Helix Positions and Side-Chain Choice in a Two-Helix Binder to a Cellobiose Transporter Subunit

The target is the PTS cellobiose transporter subunit IIB from an unclassified Enterococcus.

Target sequence: MEKVVFIDRSTLAGSLIKIFARNIQMLSEDQISVTVLTPERLASYRFSQEKIVLVDPLLSLTDPMIHQTIPPRIKRLSFPAKHYSGMNTEGILELIQQA

Starting binder, a minibinder of 63 residues: SERARRRAEDLEEAENVRILIAETKEILNAPEGRYSPAKRDQARSSLRDGEKLLEDLLAELAR

The predicted pose of the binder on its target:
């Protein structure tokens, strides 16, 4: 089982990031485990075997809360805008698998 | 400011959710065989969540 983190700007109960997370887990038949965090929660999160962090495109990778909090060994990317706005779950899954 | 920025972000997210809703409806209305059963199951679940999310975003924007 592979572990990934999504960073979500939303404080609402639902979000597009949360929908992506569930869909990735379903498509991978639970071979990928997704943890969804807000930037505030990221500050106290202990990374271990996560392979990648995907960040909400409405957030900036250069934001100190994001940039300085993720260990350098862990790949970080923004969700590609075209996959996010087009709800391309398969594109995100491929991105995770090729990391 | 900050309120205007949050409102602009919520408007952008609402538009993205409308795109999700349209995409899921296209999948569910497509001829049999066009999309896998797993893709169709995902679309049903995503449509349900997307419609709820859009409702919540519009309520926030109305405040």
């Amino acid at each position: 089982m592979e572990k990934v983190v999504f960073i979500d700007r939303s404080t609402l109960a639902g979000s597009l990031i949360k929908i992506f997370a569930r869909n990735i887990q379903m498509l991978s038949e639970d071979q990928i485990s997704v943890t969804v965090l807000t930037p505030e929660r990221l500050a106290s999160y202990r990374f271990s075997q996560e392979k990648i962090v995907l960040v909400d495109p409405l957030l900036s990778l250069t934001d100190p809360m994001i940039h300085q909090t993720i260990p350098p060994r862990i790949k970080r990317l923004s969700f590609p805008a075209k996959h996010y706005s087009g709800m391309n779950t398969e594109g995100i899954l491929e991105l995770i698998q090729q990391a | 400011s900050e309120r205007a920025r949050r409102r602009a972000e919520d408007l952008e997210e609402a538009e993205n959710v409308r795109i999700l809703i349209a995409e899921t409806k296209e999948i569910l209305n497509a001829p049999e065989g066009r999309y896998s059963p797993a893709k169709r199951d995902q679309a049903r679940s995503s449509l349900r969540d997307g419609e709820k999310l859009l409702e919540d975003l519009l309520a926030e924007l109305a405040r």

Nobody has measured binding here; the structures and the effects of each mutation alike were computed by a structure prediction model.

The first step was Ile19→Arg, on the binder's helix 1. Ile19 only grazed the target's Ser85 and Gly86. Binding of the binder after Ile19→Arg was predicted to be on par with that of the starting design, which stayed the best design so far. The arginine side chain hydrogen-bonded to the backbone of Ser85 and lay against that residue. The contacts do not explain why this brought no gain.

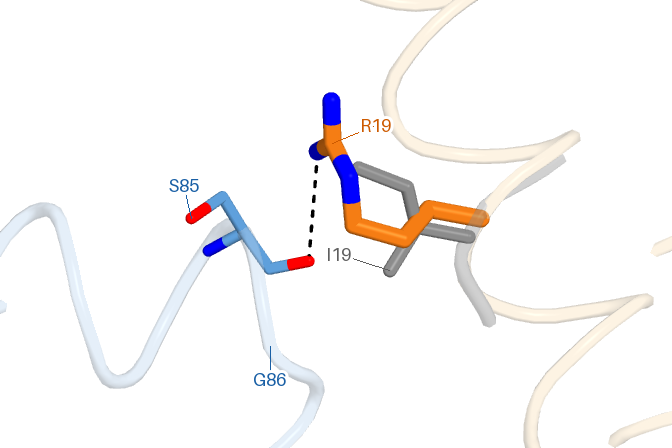
Binder Ile19→Arg beside the target's Ser85 and Gly86, with the old side chain in gray, the new one in orange and the target's residues in blue. Dashes in these pictures mark polar contacts in a single prediction; the text follows the consensus of the predictions, so the two can differ.

The next step combined Arg6→Tyr/Asp49→Trp/Leu53→Arg. On helix 1, Arg6 came only slightly near the target's Arg9. On helix 2, Asp49 touched the target's Ile19 and formed a salt bridge with its Arg22, while Leu53 sat against Gly14, Ser15 and Leu16. With all three swapped in, the binder was predicted to end up far weaker, so none was kept. The model could not place the new side chains reliably. One plausible reason is that arginine put a charge where leucine had made nonpolar contact, but the three effects cannot be separated.

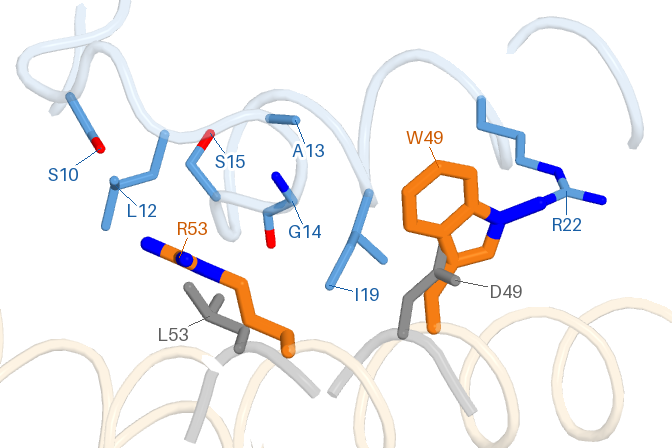
Binder Leu53→Arg and Asp49→Trp near the target's Gly14, Ser15, Ile19 and Arg22.

Position 19 was then revisited with Ile19→Val, again replacing a side chain with only slight contact to the target's Ser85 and Gly86. Once it was introduced, the predicted interaction between binder and target persisted essentially unaltered, and the best design so far did not change. Val19 rested against Ser85. Since arginine and valine scarcely altered the prediction, this position probably contributes little.

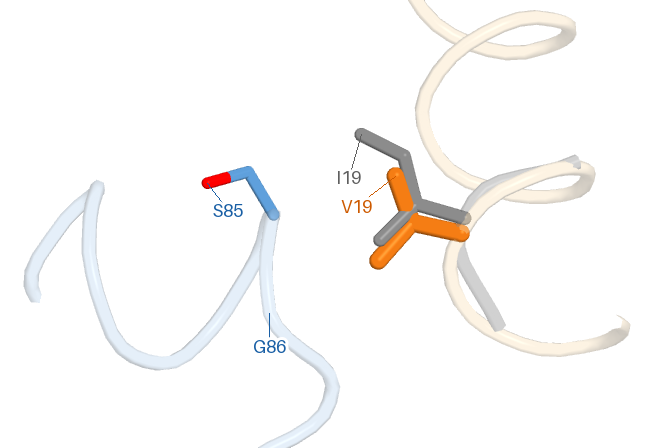
Binder Ile19→Val beside the target's Ser85 and Gly86.

Another triple followed: Arg6→His/Ser46→Lys/Asp56→Gln. Arg6 was slightly near the target's Arg9, Ser46 on helix 2 hydrogen-bonded to Asn23, and Asp56, further along that helix, made slight contact with Leu12. Binding of the binder after these mutations was predicted to be far worse than that of the best design so far, and they were dropped. No trustworthy arrangement emerged for the new residues, so the contacts cannot say which mutation did the harm.

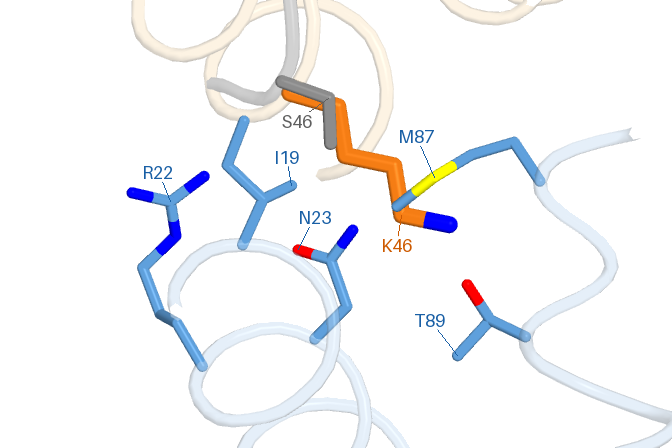
Binder Ser46→Lys, laid onto the earlier design's pose, near the target's Arg22 and Asn23.

Ser46→Lys was next made alone, replacing the small side chain that hydrogen-bonded to the target's Asn23. Swapped in by itself, it was predicted to leave a far weaker binder, and it was not kept. Again the interface could not be modelled with confidence. The long, positive lysine may have fitted poorly close to the target's Arg22. This single mutation was enough for a large predicted loss, though the other two in the previous step remain unjudged.

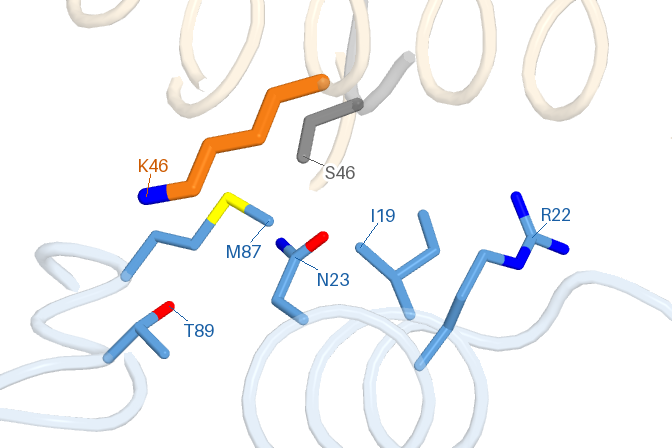
Binder Ser46→Lys alone, near the target's Arg22 and Asn23.

Attention moved one turn back along helix 2 with Gln42→Phe. Gln42's side chain hydrogen-bonded to the backbone of the target's Asn23 and lay against Asn23 and Met26. Once phenylalanine was introduced, the interaction was predicted to weaken greatly, and glutamine stayed. Phe42 touched Met26 and Leu27 but no longer Asn23. Its bulky, rigid ring may have suited this spot poorly.

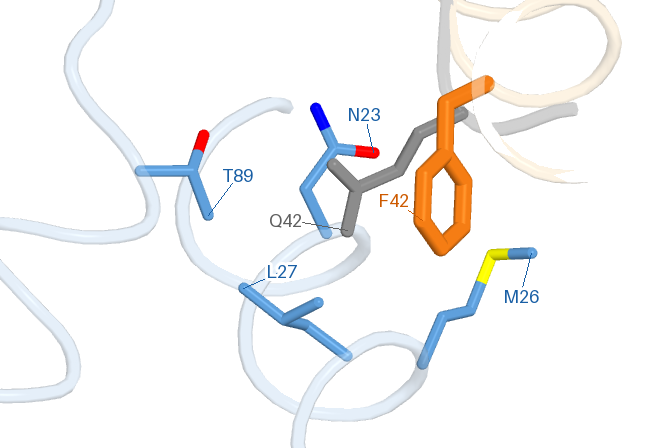
Binder Gln42→Phe near the target's Asn23, Met26 and Leu27.

The same glutamine, with the same contacts to the target's Asn23 and Met26, was then replaced in Gln42→Met. Binding of the binder after Gln42→Met was predicted to be better than that of the best design so far, and the mutation was carried forward. Met42 gave up the hydrogen bond but stayed against Asn23 and Met26 and added Leu27. A flexible, nonpolar side chain probably suits these largely nonpolar neighbors.

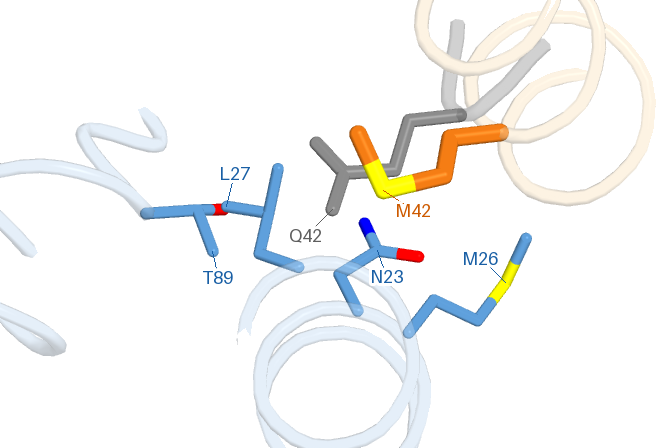
Binder Gln42→Met near the target's Asn23, Met26 and Leu27.

On helix 1, Glu13→Asp came next. Glu13 lay against the target's Leu16 and Tyr84 and hydrogen-bonded to Tyr84. Swapped in, aspartate was predicted to give a weaker binder, so glutamate was retained. Asp13 gained a salt bridge with Arg9 and kept the hydrogen bond and Leu16, but no longer lay against Tyr84; the binder's Leu20 also lost the target's Leu16. The shorter side chain probably gave up more than the salt bridge repaid.

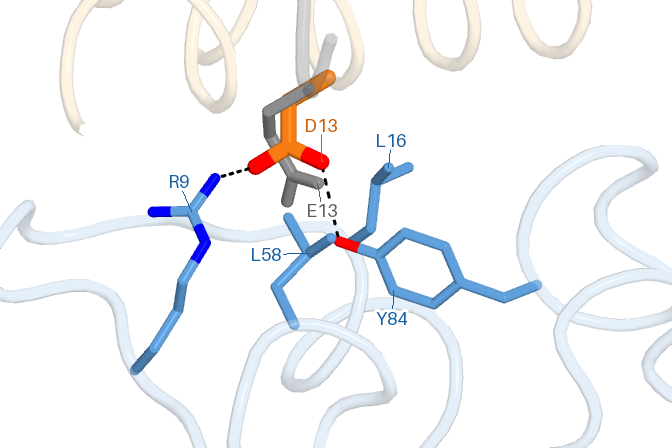
Binder Glu13→Asp near the target's Arg9, Leu16 and Tyr84.

The following step was Ile19→Lys/Met42→Leu/Leu57→Arg. Ile19 still had only slight contact with the target's Ser85 and Gly86, Met42 touched Asn23, Met26 and Leu27, and Leu57, near the end of helix 2, sat against Leu12. Once these were introduced, the interaction was predicted to weaken greatly, and Met42 remained in the best design so far. Lys19 touched Ser85 and Leu42 kept all of methionine's partners, but Arg57 made only passing contacts around Leu12. Losing nonpolar contact there is a likely contributor, though not an isolated one.

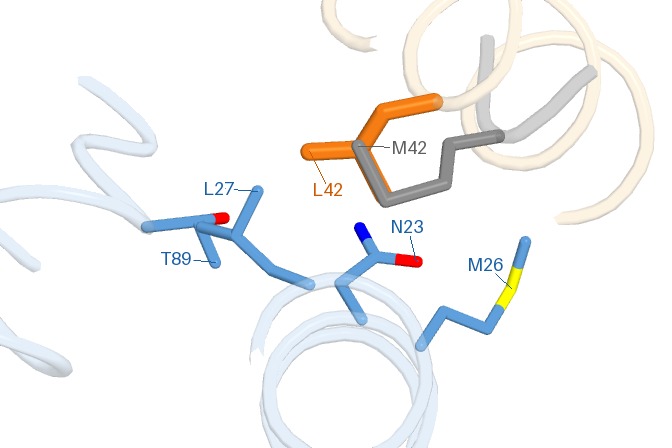
Binder Met42→Leu near the target's Asn23, Met26 and Leu27.

Glu12→Leu/Leu53→Trp/Leu57→Val was tried next. Glu12 on helix 1 was slightly in contact with the target's Leu58, Leu53 lay against Gly14, Ser15 and Leu16, and Leu57 covered Leu12. Binding of the binder after these mutations was predicted to be far worse than that of the best design so far, and all three were discarded. The new side chains had no dependable placement. A large ring at position 53 may have crowded the small Gly14 and Ser15, but no single mutation can be blamed.

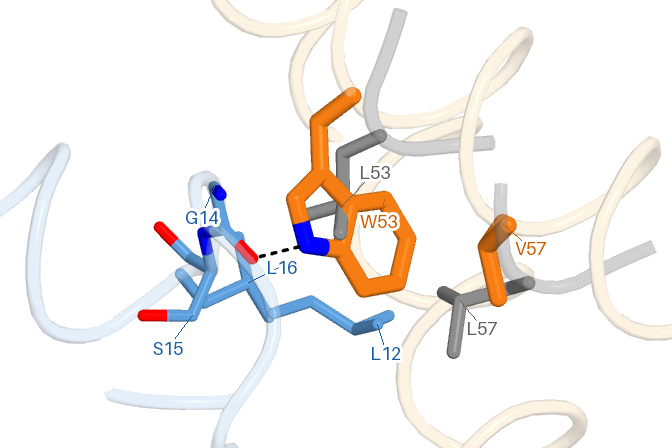
Binder Leu53→Trp and Leu57→Val near the target's Leu12, Gly14, Ser15 and Leu16.

Next came Arg6→Gln/Glu13→Asp/Glu60→Gly. Arg6 placed a positive charge near the target's Arg9, Glu13 contacted Leu16 and Tyr84, and Glu60, late in helix 2, rested against Leu12. Swapped in together, they were predicted to leave a far weaker binder, and none was kept. Gln6 and Gly60 had no lasting target contact, and the binder's Leu57 also came away from Leu12. Asp13 made the salt bridge with Arg9 seen before. Its earlier predicted loss was smaller, so the other mutations probably added harm.

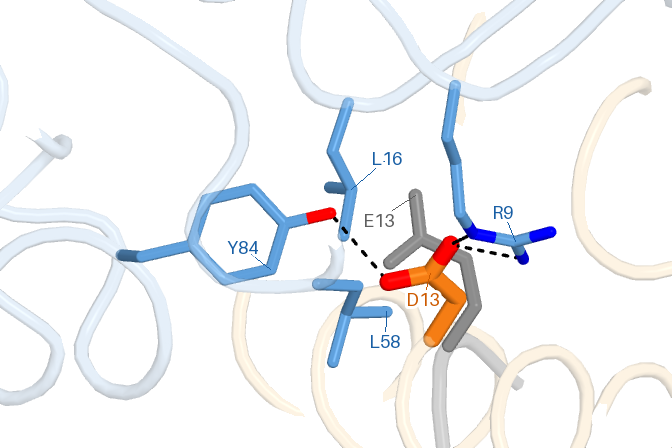
Binder Glu13→Asp, from the step with Arg6→Gln and Glu60→Gly, near the target's Arg9, Leu16 and Tyr84.

The next combination was Glu12→Leu/Glu23→Lys/Ser45→Phe. All three old residues had slight contacts: Glu12 with the target's Leu58, Glu23 at the end of helix 1 with Gly86 and Met87, and Ser45 on helix 2 with Arg22. Once they were introduced, the interaction was predicted to strengthen, and all three were carried forward. Leu12 found no steady partner, but Lys23's side chain hydrogen-bonded to the backbone of Gly86. Phe45 lay against Arg22 and Met26, and its backbone hydrogen-bonded to Arg22. An aromatic ring can pair well with an arginine and a methionine, though the credit is shared.

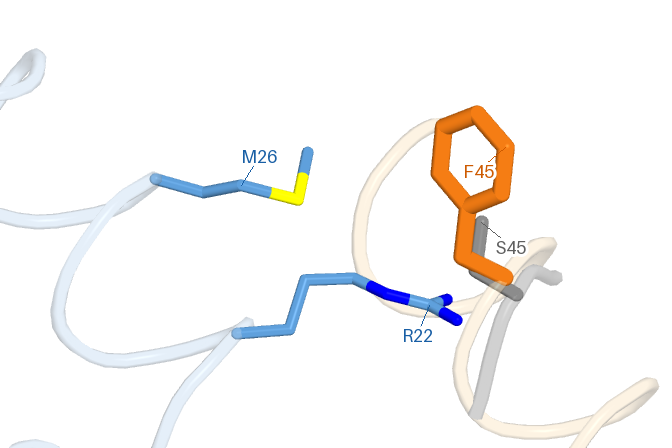
Binder Ser45→Phe near the target's Arg22 and Met26.

Then came Asp10→Tyr/Phe45→Trp/Ser46→Gly. Asp10 on helix 1 held a salt bridge with the target's Arg9, Phe45 had the contacts just described, and Ser46 hydrogen-bonded to Asn23. Binding of the binder after these mutations was predicted to be worse than that of the best design so far, which was left unchanged. Trp45 stayed against Arg22 and Met26 without the backbone hydrogen bond, Tyr10 merely brushed Thr11 and Leu12, and Gly46 touched nothing lastingly. The lost polar contacts at positions 10 and 46 may both have counted.

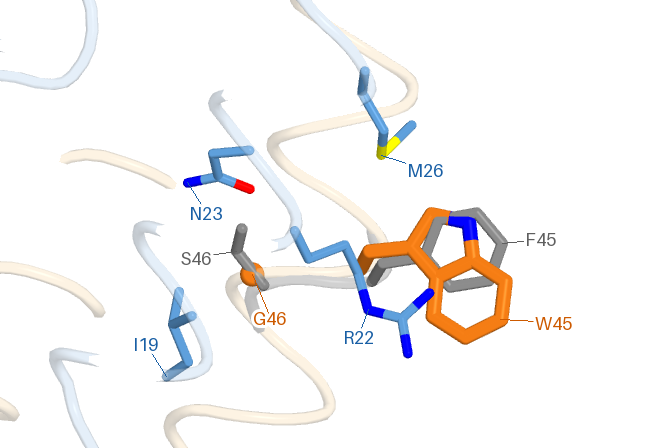
Binder Phe45→Trp and Ser46→Gly near the target's Arg22, Asn23 and Met26.

Asp10→Glu/Asn16→Leu/Phe45→Trp followed. Asp10 again paired with the target's Arg9, Asn16 on helix 1 touched Leu16 and Ser85, and Phe45 lay against Arg22 and Met26. Swapped in, these were predicted to leave the binder about as strong as the best design so far, so they were not adopted. Leu16 of the binder reached the target's Leu16, Tyr84, Ser85 and Met87. Glu10 lost Arg9, but Glu13 took up that salt bridge while giving up its hydrogen bond to Tyr84. Gains and losses may have cancelled.

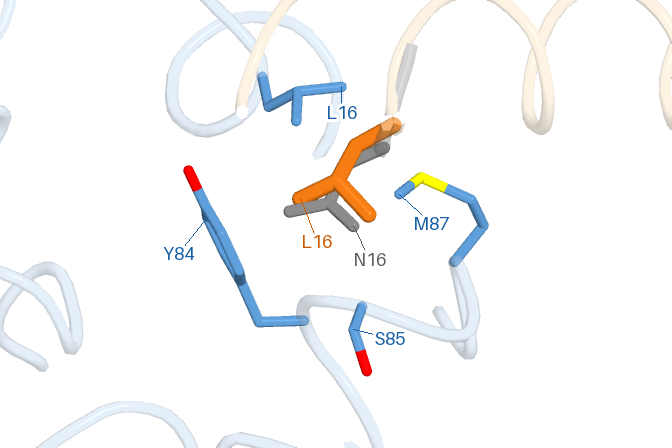
Binder Asn16→Leu near the target's Leu16, Tyr84, Ser85 and Met87.

The next step was Glu13→Gln/Lys39→Arg/Leu57→Phe. Glu13 lay against the target's Leu16 and hydrogen-bonded to Tyr84, Lys39 at the start of helix 2 formed a salt bridge with Glu90, and Leu57 sat on Leu12. Once they were introduced, the interaction was predicted to weaken greatly, and the original residues stayed. Arg39 kept its salt bridge and Gln13 its hydrogen bond, but Phe57 found no stable partner, and the binder's Glu60 also left Leu12. Lost contact around Leu12 is the likeliest contributor, though it was not tested alone.

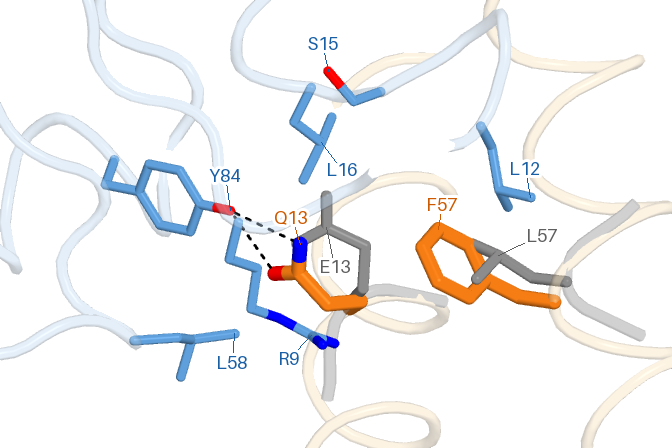
Binder Glu13→Gln and Leu57→Phe near the target's Leu12, Leu16, Leu58 and Tyr84.

Leu20→Trp/Ala38→Leu/Asp49→Glu came next. Leu20 on helix 1 touched the target's Leu16, Ile19 and Met87, Ala38 at the start of helix 2 touched nothing, and Asp49 contacted Ile19 and formed a salt bridge with Arg22. Binding of the binder after these mutations was predicted to be better than that of the best design so far, and all three were carried forward. Trp20 added Phe20 and a side-chain hydrogen bond to the backbone of Tyr84; Leu38 reached Met26 and Leu27. Glu49 kept Ile19 but lost the salt bridge. The added nonpolar contact probably outweighed that loss, with the shares unknown.

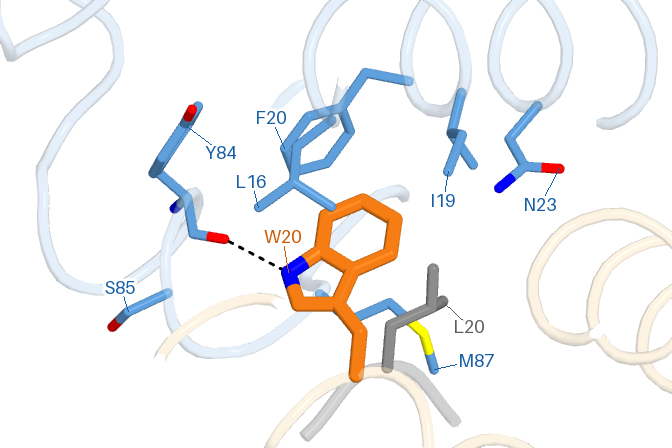
Binder Leu20→Trp near the target's Leu16, Ile19, Phe20, Tyr84 and Met87.

A single mutation, Asp41→Ser, then replaced a helix 2 residue only slightly in contact with the target's Met26. Swapped in, serine was predicted to leave a binder much like the best design so far, and aspartate was kept. Ser41 made no lasting contact, which fits a position at the margin of the interface.

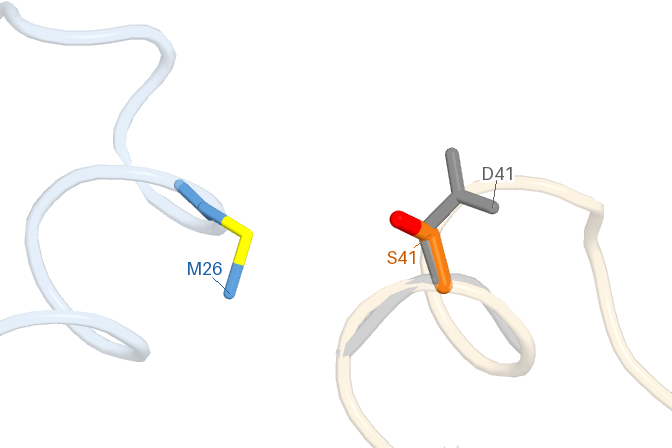
Binder Asp41→Ser near the target's Met26.

Next were Val17→Ile/Trp20→Gln/Glu49→Leu. Val17 on helix 1 lay against the target's Leu16, Trp20 had the broad contacts just described, and Glu49 touched Ile19. Once these were introduced, the interaction was predicted to weaken, and none was adopted. Ile17 and Leu49 kept their partners, whereas Gln20 held only Leu16 and Met87, losing Ile19, Phe20 and the hydrogen bond to Tyr84. The smaller, polar side chain at position 20 is therefore the likeliest cause, though not an isolated one.

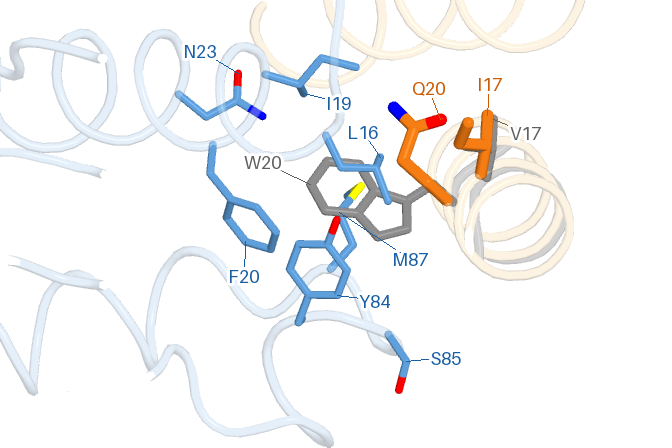
Binder Trp20→Gln and Val17→Ile near the target's Leu16, Ile19, Phe20, Tyr84 and Met87.

After that came Glu9→Arg/Asp10→Asn/Glu13→Asp. On helix 1, Glu9 and Asp10 both formed salt bridges with the target's Arg9, Glu9 also touched Leu58, and Glu13 contacted Leu16 and Tyr84. Binding of the binder after these mutations was predicted to be worse than that of the best design so far, which again stood. Arg9 of the binder now faced the target's Arg9, like charge against like, and Asn10 had no steady contact. Asp13 paired with the target's Arg9 but lost Leu16 and Tyr84. Weaker charge pairing probably contributed.

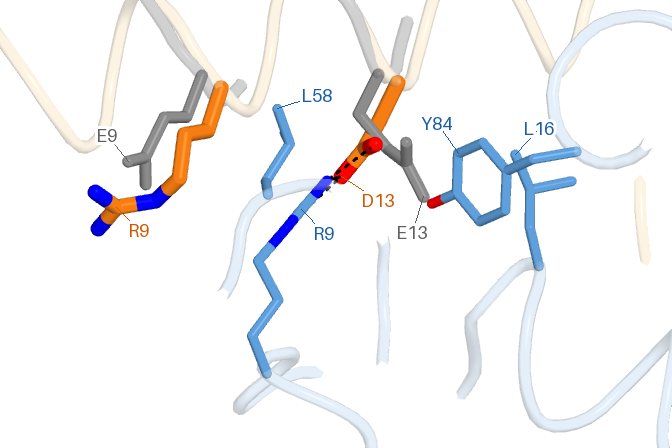
Binder Glu13→Asp and Glu9→Arg near the target's Arg9, Leu16, Leu58 and Tyr84.

The best design overall was the one that gained Leu20→Trp/Ala38→Leu/Asp49→Glu on top of Gln42→Met and Glu12→Leu/Glu23→Lys/Ser45→Phe. It was predicted to bind far better than the starting design, with a confidently modelled interface.

Best design: SERARRRAEDLLEAENVRIWIAKTKEILNAPEGRYSPLKRDMARFSLREGEKLLEDLLAELAR

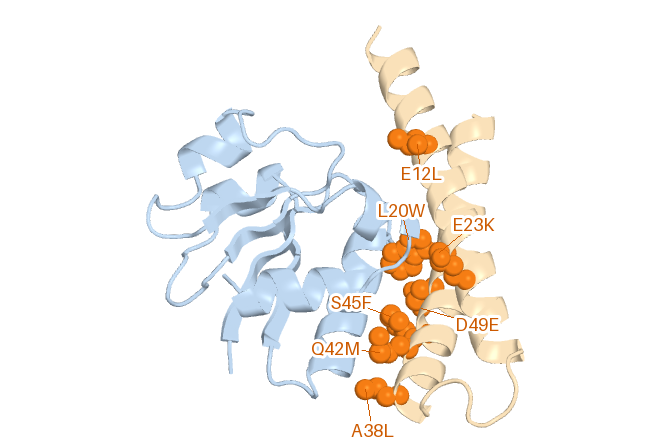
The whole complex, with the target in pale blue, the binder in pale orange and the side chains that differ from the starting design as orange spheres.

For this target, the predictions favor a binder whose two helices pair nonpolar contact with well-placed charge. On helix 1, acids at positions 9 and 10 suit the target's Arg9; replacing them with arginine, asparagine or tyrosine appeared only in weakened combinations, while glutamate at 10 was tolerated in one. Position 13 favors glutamate: aspartate alone was predicted to be worse, despite its salt bridge. Position 20 appears to want a large aromatic such as tryptophan, spanning Leu16, Ile19, Phe20 and Met87, though it was never tested alone.

On helix 2, position 42 has the clearest preference: methionine over glutamine, and glutamine over phenylalanine. Position 46 favors a small serine near Asn23, and lysine there should be avoided. Phenylalanine at 45 and leucine at 38 came in with improved combinations, so their own worth is likely but unproven. Leucines at 53 and 57 are best left alone, since every replacement tried fell in a much weaker combination; lysine at 39 keeps a salt bridge with Glu90. Positions 19 and 41 seem free to vary, and are better places to adjust other properties than to seek affinity.